Edits to a minibinder against a Bacillaceae PRD domain protein

One tyrosine stands out at this site, its ring lying against the end of the binder's third helix. It belongs to our target, a PRD domain protein from Bacillaceae, whose mostly helical binding surface mixes nonpolar side chains with histidines and charged groups.

Target sequence: MYIKGVKNVEKKDLTNYFMNSQDPDVCESIYNDAVNYIDSNGYEIKDDQREALLNHISEMVKRNQRKEIMQVEDKKLFEEVSQESIKQARELVKQLEHISDDETYLLSIHFEVVKYNQSK

Starting minibinder, 69 residues: NRPVTDEEAKALLKFVLEAVEKDEMPEEILKAVEERFKDLVEKKLPSDIHATYFLLAWVLLHKKIEKNQ

In silico complex, binder last:
């Protein structure tokens, strides 16, 4: 039997993402906060979505370490994102001192997508 | 395959936005976006920003489908 799409993020893969961020303790803290929010609100996250979230947080923390300022050019694209998702993303982005507030828009998508993971 | 460029990710998003405005086959487009996103994640090819724009396209398609129901 083929178990399609089931691939857990293994513990050593988590460590590799945390180390990639160049600030592993902060990356882990933000990732845990993100997953705890998703779990505590009863959302399901698919494996590919979880890995994308982990990679995004790792790269976002790395941008903070490198003081890389990214800007979202067309913020109107995000007007459909729920205020709940924006609020959660902002709470995490504001823990990082050296990145743009625009990171909130990008991270918010990762919280928005889980709202569409319906059980059949 | 090769990494997805910023231009390619933005072009996909613009295509999805046009399809949403025109009410064109959103379920088929959604399935294609889902398959592409899974492939990119498995190959670890897209930047985190490119992956986010794929997810945004996916969200907008879902919202359109909900409005049509």
């Amino acid at each position: 039997m083929y178990i399609k799409g089931v691939k857990n993020v293994e513990k050593k893969d988590l460590t590799n993402y945390f180390m990639n961020s160049q600030d592993p303790d902060v990356c882990e803290s933000i990732y845990n906060d993100a997953v705890n929010y998703i779990d505590s609100n009863g959302y399901e996250i698919k494996d590919d979505q979880r890995e994308a979230l982990l990679n995004h947080i790792s790269e976002m923390v790395k941008r903070n370490q490198r003081k890389e300022i990214m800007q979202v050019e067309d913020k109107k694209l995000f007007e459909e994102v729920s205020q709940e998702s924006i609020k959660q993303a902002r709470e995490l982005v504001k823990q990082l001192e050296h990145i743009s507030d625009d990171e909130t828009y990008l991270l918010s998508i990762h919280f928005e997508v889980v709202k569409y993971n319906q059980s059949k | 395959n090769r990494p997805v460029t910023d231009e390619e990710a933005k072009a996909l998003l613009k295509f999805v936005l046009e399809a949403v405005e025109k009410d064109e086959m959103p379920e088929e487009i959604l399935k294609a976006v889902e398959e592409r996103f899974k492939d990119l994640v498995e190959k670890k090819l897209p930047s985190d920003i490119h992956a986010t724009y794929f997810l945004l396209a996916w969200v907008l398609l879902h919202k359109k489908i909900e409005k049509n129901q």

Every structure here is predicted, and every verdict on binding is drawn from those predictions, not from measurement. Each design is compared with the reference, the best design so far, which at first is the starting sequence.

1. Problem: What happens when T52Q puts a longer polar side chain on binder helix 3? Solution: Predicted affinity falls sharply. Thr52 hydrogen-bonds to target His56 and His110 and rests against Leu106 and Ile109. Glutamine keeps the His110 bond but loses the His56 bond and the Ile109 contact, and binder Asp48 also loses its hydrogen bond to His56. The longer chain probably fits this space poorly.

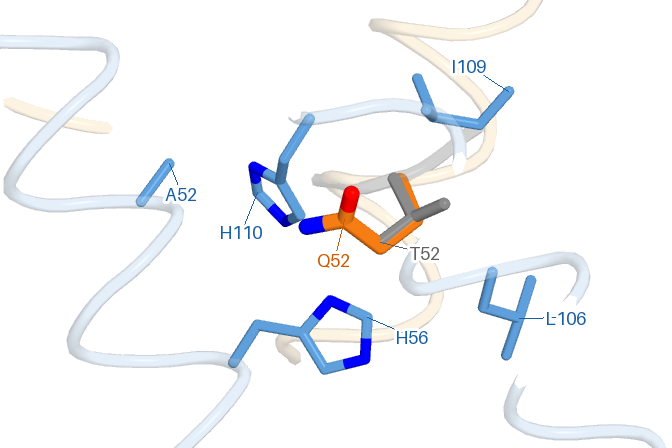
T52Q is shown with the old side chain in gray, the new one in orange, and target residues including His56, Leu106, Ile109 and His110 in blue. The close-ups each come from a single predicted structure, whose polar contacts are dashed; the text goes by what most predictions agree on, which may be fewer bonds.

2. Problem: How does L55N, a polar amide in place of leucine on helix 3, fare? Solution: It is predicted to diminish binding greatly. Leu55 lies against target His110 and Val113, whereas asparagine reaches only Val113. Binder Glu66 also parts from target Tyr116. A likely cost is placing an amide, which prefers water or hydrogen-bond partners, against nonpolar surface.

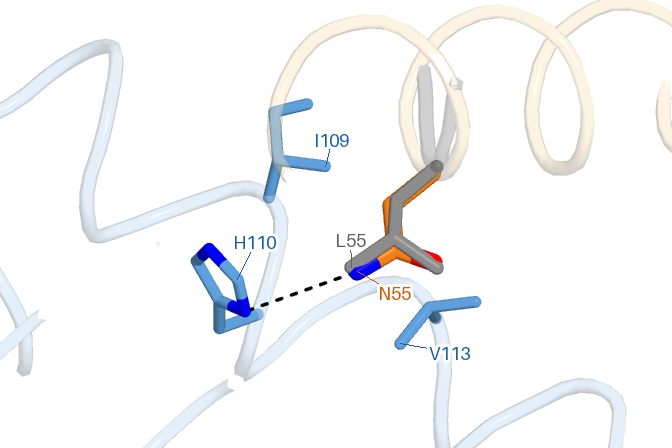
L55N is shown with target Ile109, His110 and Val113.

3. Problem: What does V59Y, a large aromatic further along helix 3, do? Solution: Predicted affinity is about unchanged, so the reference stays. Valine touches target Glu112 and Val113. Tyrosine touches Val81, Glu112 and Tyr116 and hydrogen-bonds to the backbone of Glu80 and Val81. Losses elsewhere, including the salt bridge from binder Lys63 to target Glu112, may cancel these gains.

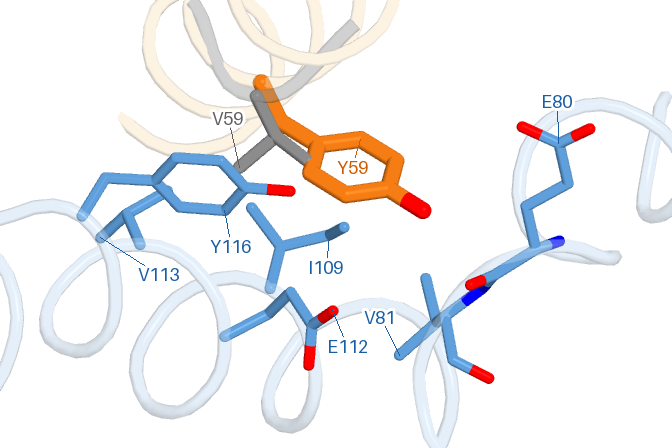
V59Y appears with target Glu80, Val81, Glu112, Val113 and Tyr116.

4. Problem: What follows when V41A shortens a side chain on helix 2? Solution: The edit is expected to reduce affinity. Val41 leans on target Asp48 and Glu51, while alanine makes no lasting contact. Even charged residues offer carbon atoms for packing, and a lone methyl group seems too short to reach them.

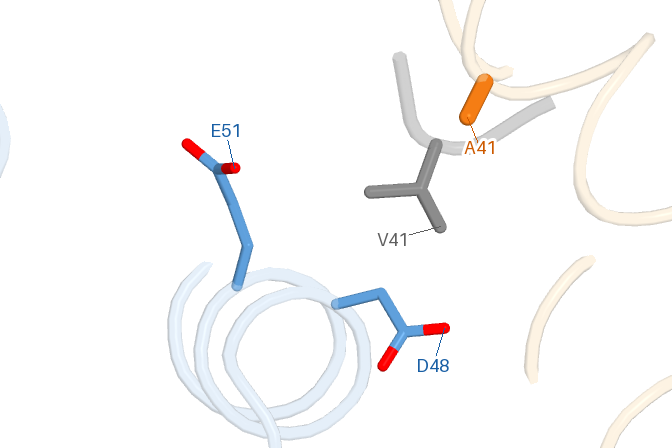
V41A is drawn beside target Asp48 and Glu51.

5. Problem: How does the charge reversal D48K on binder helix 3 turn out? Solution: It is predicted to be very harmful. The binder's Asp48 forms a salt bridge with target Arg63 and a hydrogen bond with His56, although it sits near the like-charged Glu59. With lysine, the binder cannot be placed reliably, so there are no new contacts to read. Repulsion from Arg63 is a plausible cause.

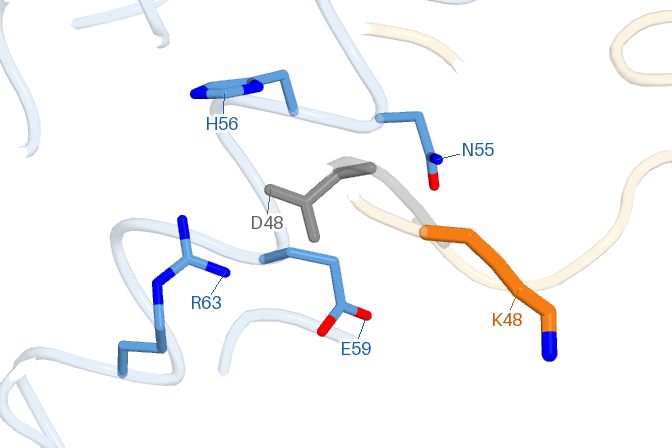
Binder edit D48K is shown with target Asn55, His56, Glu59 and Arg63.

6. Problem: What comes of T52V, which exchanges a hydroxyl for a methyl group on helix 3? Solution: Predicted affinity rises, and this design becomes the reference. Valine gives up the hydrogen bonds to target His56 and His110, keeps Leu106 and Ile109, and adds Phe78. Binder Leu55 and Val59 now reach Ile109 too. The pocket apparently values a compact nonpolar shape above those bonds, which must repay the cost of removing water from a hydroxyl.

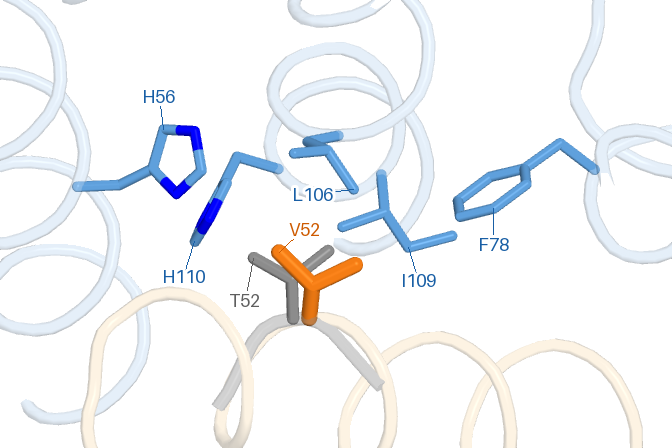
T52V appears among target His56, Phe78, Leu106, Ile109 and His110.

7. Problem: What is the effect of W58I, which trades a broad ring on helix 3 for a branched chain? Solution: It is predicted to boost binding and joins T52V in the reference. Tryptophan touches target Val113 and Tyr116, isoleucine only Val113, and a salt bridge appears between binder Glu34 and target Lys46. Less bulk may let the binder settle differently, though the local contacts alone do not explain the gain.

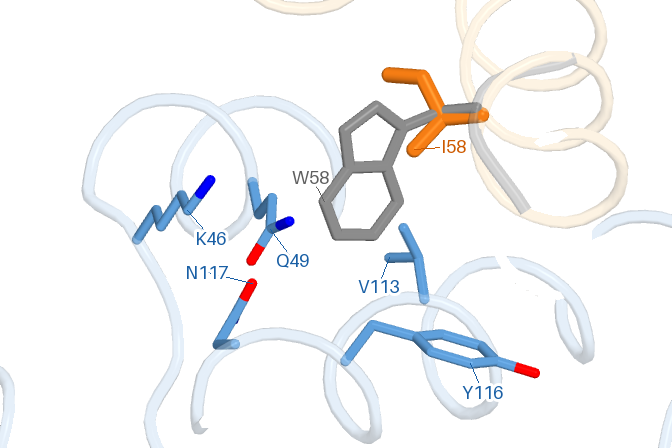
W58I is shown with target Lys46, Gln49, Val113, Tyr116 and Asn117.

8. Problem: Where does H62M, a flexible nonpolar residue late in helix 3, leave the design? Solution: The edit is predicted to be harmless, but it brings no gain and is not kept. Methionine lies against target Tyr116 just as histidine does, which suggests that this contact does not need a ring on the binder's side.

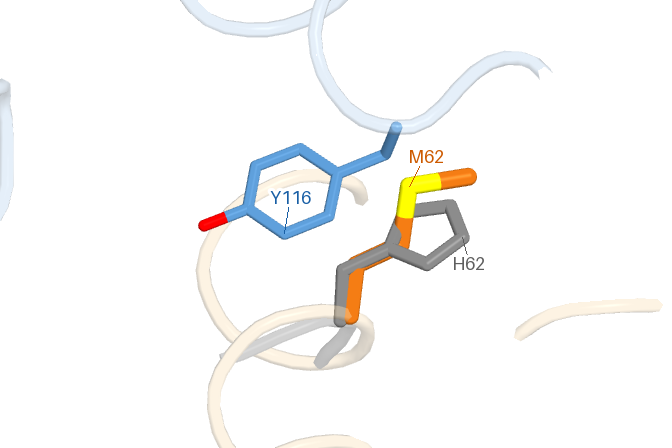
H62M is drawn next to target Tyr116.

9. Problem: What happens when L56M puts an unbranched nonpolar chain in the middle of helix 3? Solution: Predicted affinity holds roughly level, and the reference keeps leucine. Leu56 meets target Leu77, Phe78 and Ile109. Methionine retains Phe78 and Ile109, while binder Lys63 loses its hydrogen bond to target Tyr116. The remaining hydrophobic packing seems sufficient.

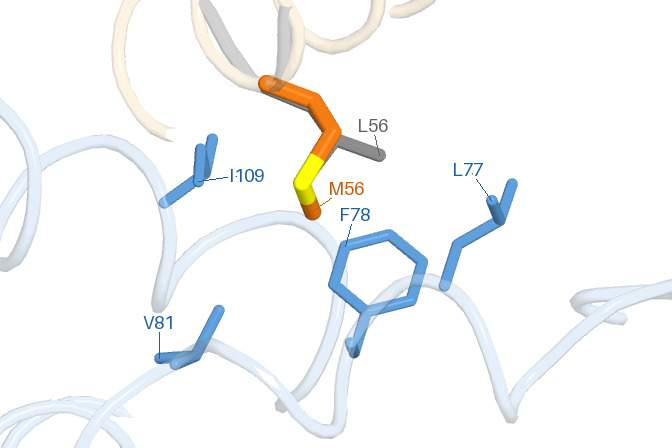
L56M appears with target Leu77, Phe78, Val81 and Ile109.

10. Problem: How does K63T, a short neutral residue near the end of helix 3, fare? Solution: It is predicted to diminish binding. Lys63 makes a salt bridge with target Glu112 and hydrogen-bonds to Tyr116 and the backbone of Glu80. Threonine merely touches Glu80, and the bridge from binder Glu34 to target Lys46 also goes. Binder Leu45 picks up target Tyr17, Glu51 and Asn55, apparently too little to replace the polar links.

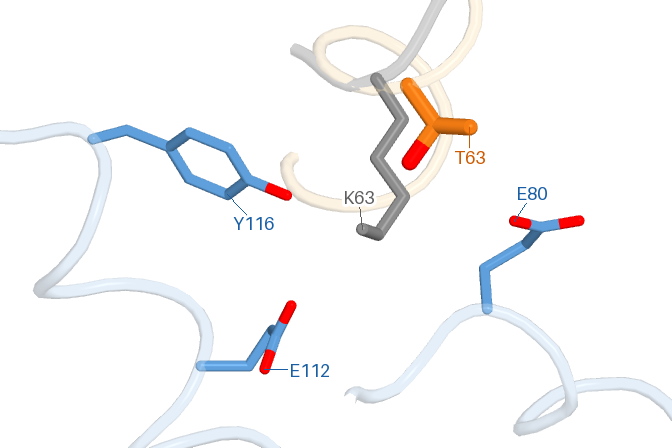
K63T is shown with target Glu80, Glu112 and Tyr116.

11. Problem: What does L55Y, an aromatic ring midway along helix 3, do? Solution: It is expected to reduce affinity severely. Tyrosine keeps leucine's contacts with target Ile109, His110 and Val113 and extends to Gln49 and Ala52. However, binder Phe37 comes away from target Asp48 and Ala52, and binder Glu34 loses its salt bridge. The ring may be crowding helix 2 off the surface.

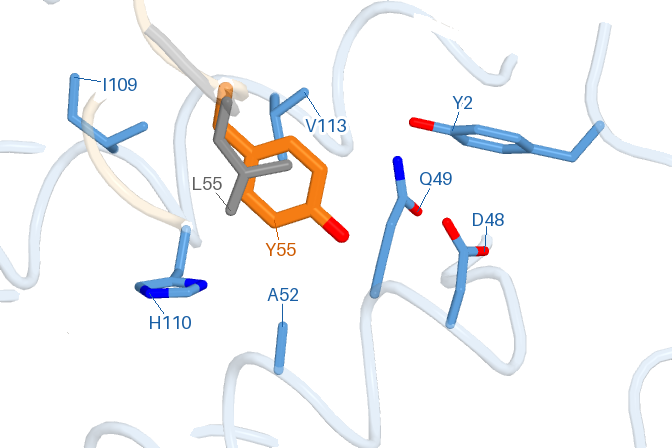
L55Y is drawn with target Asp48, Gln49, Ala52, Ile109, His110 and Val113.

12. Problem: What follows from H62N, a small amide late in helix 3? Solution: Predicted binding scarcely moves, and histidine stays. Asparagine still rests on target Tyr116, although binder Val59 slips away from target Ile109. Since histidine, methionine and asparagine perform alike, this position appears tolerant of varied chemistry.

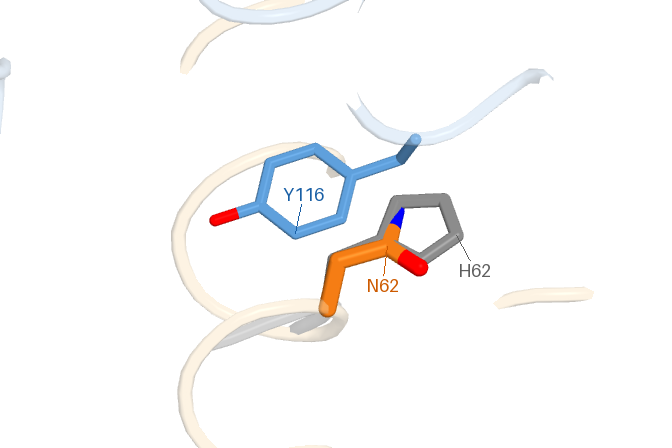
H62N appears beside target Tyr116.

13. Problem: How does V41L, one carbon larger on helix 2, turn out? Solution: The edit is predicted to be neutral and is not carried forward. Leucine keeps valine's contact with target Asp48 and exchanges Glu51 for Ala52, while binder Phe37 loses its hold on both Asp48 and Ala52. The binder's own Asp48 regains a hydrogen bond to target His56. Leucine seems largely to take over surface that Phe37 covers in the reference.

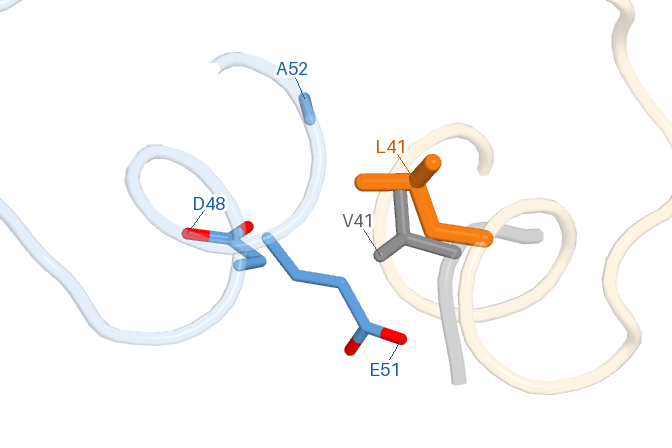
V41L is shown with target Asp48, Glu51 and Ala52.

14. Problem: What about V41Y, an aromatic at the same position? Solution: Predicted affinity falls. Tyrosine touches target Asp48 and Glu51, as valine does, and adds Asp47, while binder Lys38 loses contact with target Asp48. These shifts do not clearly account for the drop. Taken with alanine and leucine, the result suggests a preference for a medium-sized aliphatic side chain.

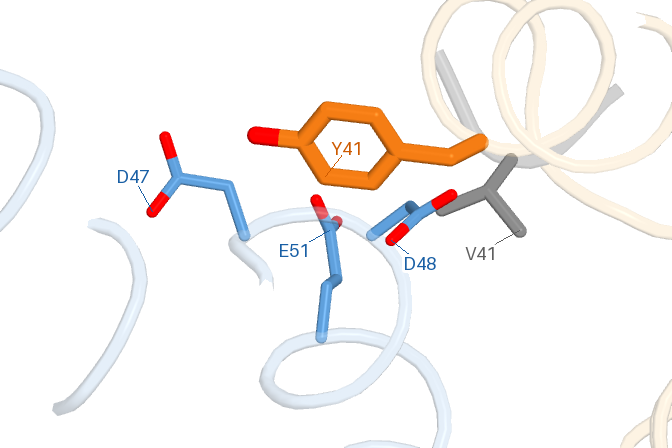
V41Y is drawn with target Asp47, Asp48 and Glu51.

15. Problem: What happens when V52W places the largest side chain on helix 3? Solution: The edit is predicted to be strongly harmful. Valine nestles among target Phe78, Leu106 and Ile109, but tryptophan yields no trustworthy arrangement of the complex. With glutamine also faring badly here, the simplest inference is that the pocket has little room to spare.

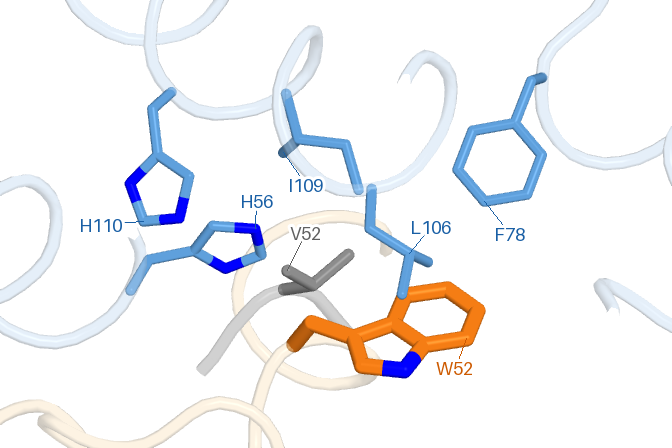
V52W appears with target His56, Phe78, Leu106, Ile109 and His110.

16. Problem: What comes of P46I, which replaces the proline in the loop between helices 2 and 3? Solution: It is expected to enhance affinity, and the design becomes the reference. Proline and isoleucine both only graze target Asn55, so the contacts do not explain the result. Proline restricts the backbone, and replacing it might let the loop position the helices more comfortably.

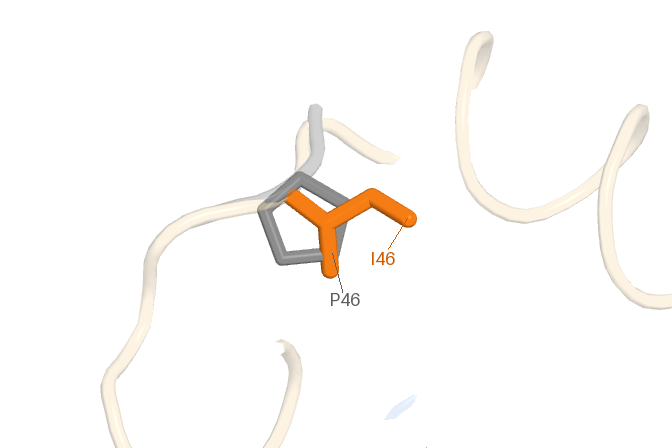
P46I is shown alone, with no target residue near enough to draw.

The best design overall is P46I/T52V/W58I. Its predicted binding is far better than that of the start, and its interface is modelled with confidence.

Final sequence: NRPVTDEEAKALLKFVLEAVEKDEMPEEILKAVEERFKDLVEKKLISDIHAVYFLLAIVLLHKKIEKNQ

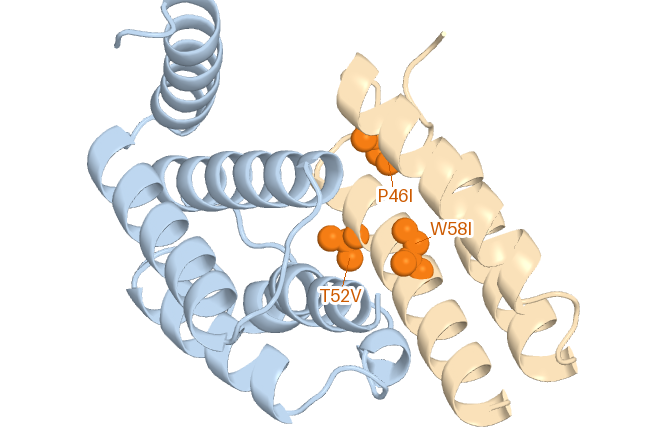
The whole final complex is shown with the target in pale blue, the binder in pale orange, and the side chains that differ from the start as orange spheres.

What, then, does this target want from a binder? The predictions favor a nonpolar face on helix 3, laid against target Leu77, Phe78, Leu106, Ile109, His110 and Val113. On the binder, that means a compact valine at 52, leucine at 55, leucine or methionine at 56, and isoleucine over tryptophan at 58. Positions 59 and 62 tolerate the alternatives tried.

Around that core, the predictions favor binder Asp48 paired with target Arg63, and binder Lys63 reaching target Glu80, Glu112 and Tyr116. On helix 2 they prefer valine or leucine at 41, against target Asp48, and in the loop they prefer isoleucine to proline at 46. They disfavor long or bulky residues at binder position 52, asparagine or tyrosine at 55, lysine at 48, a short neutral residue at 63, and either a tiny or a large aromatic side chain at 41.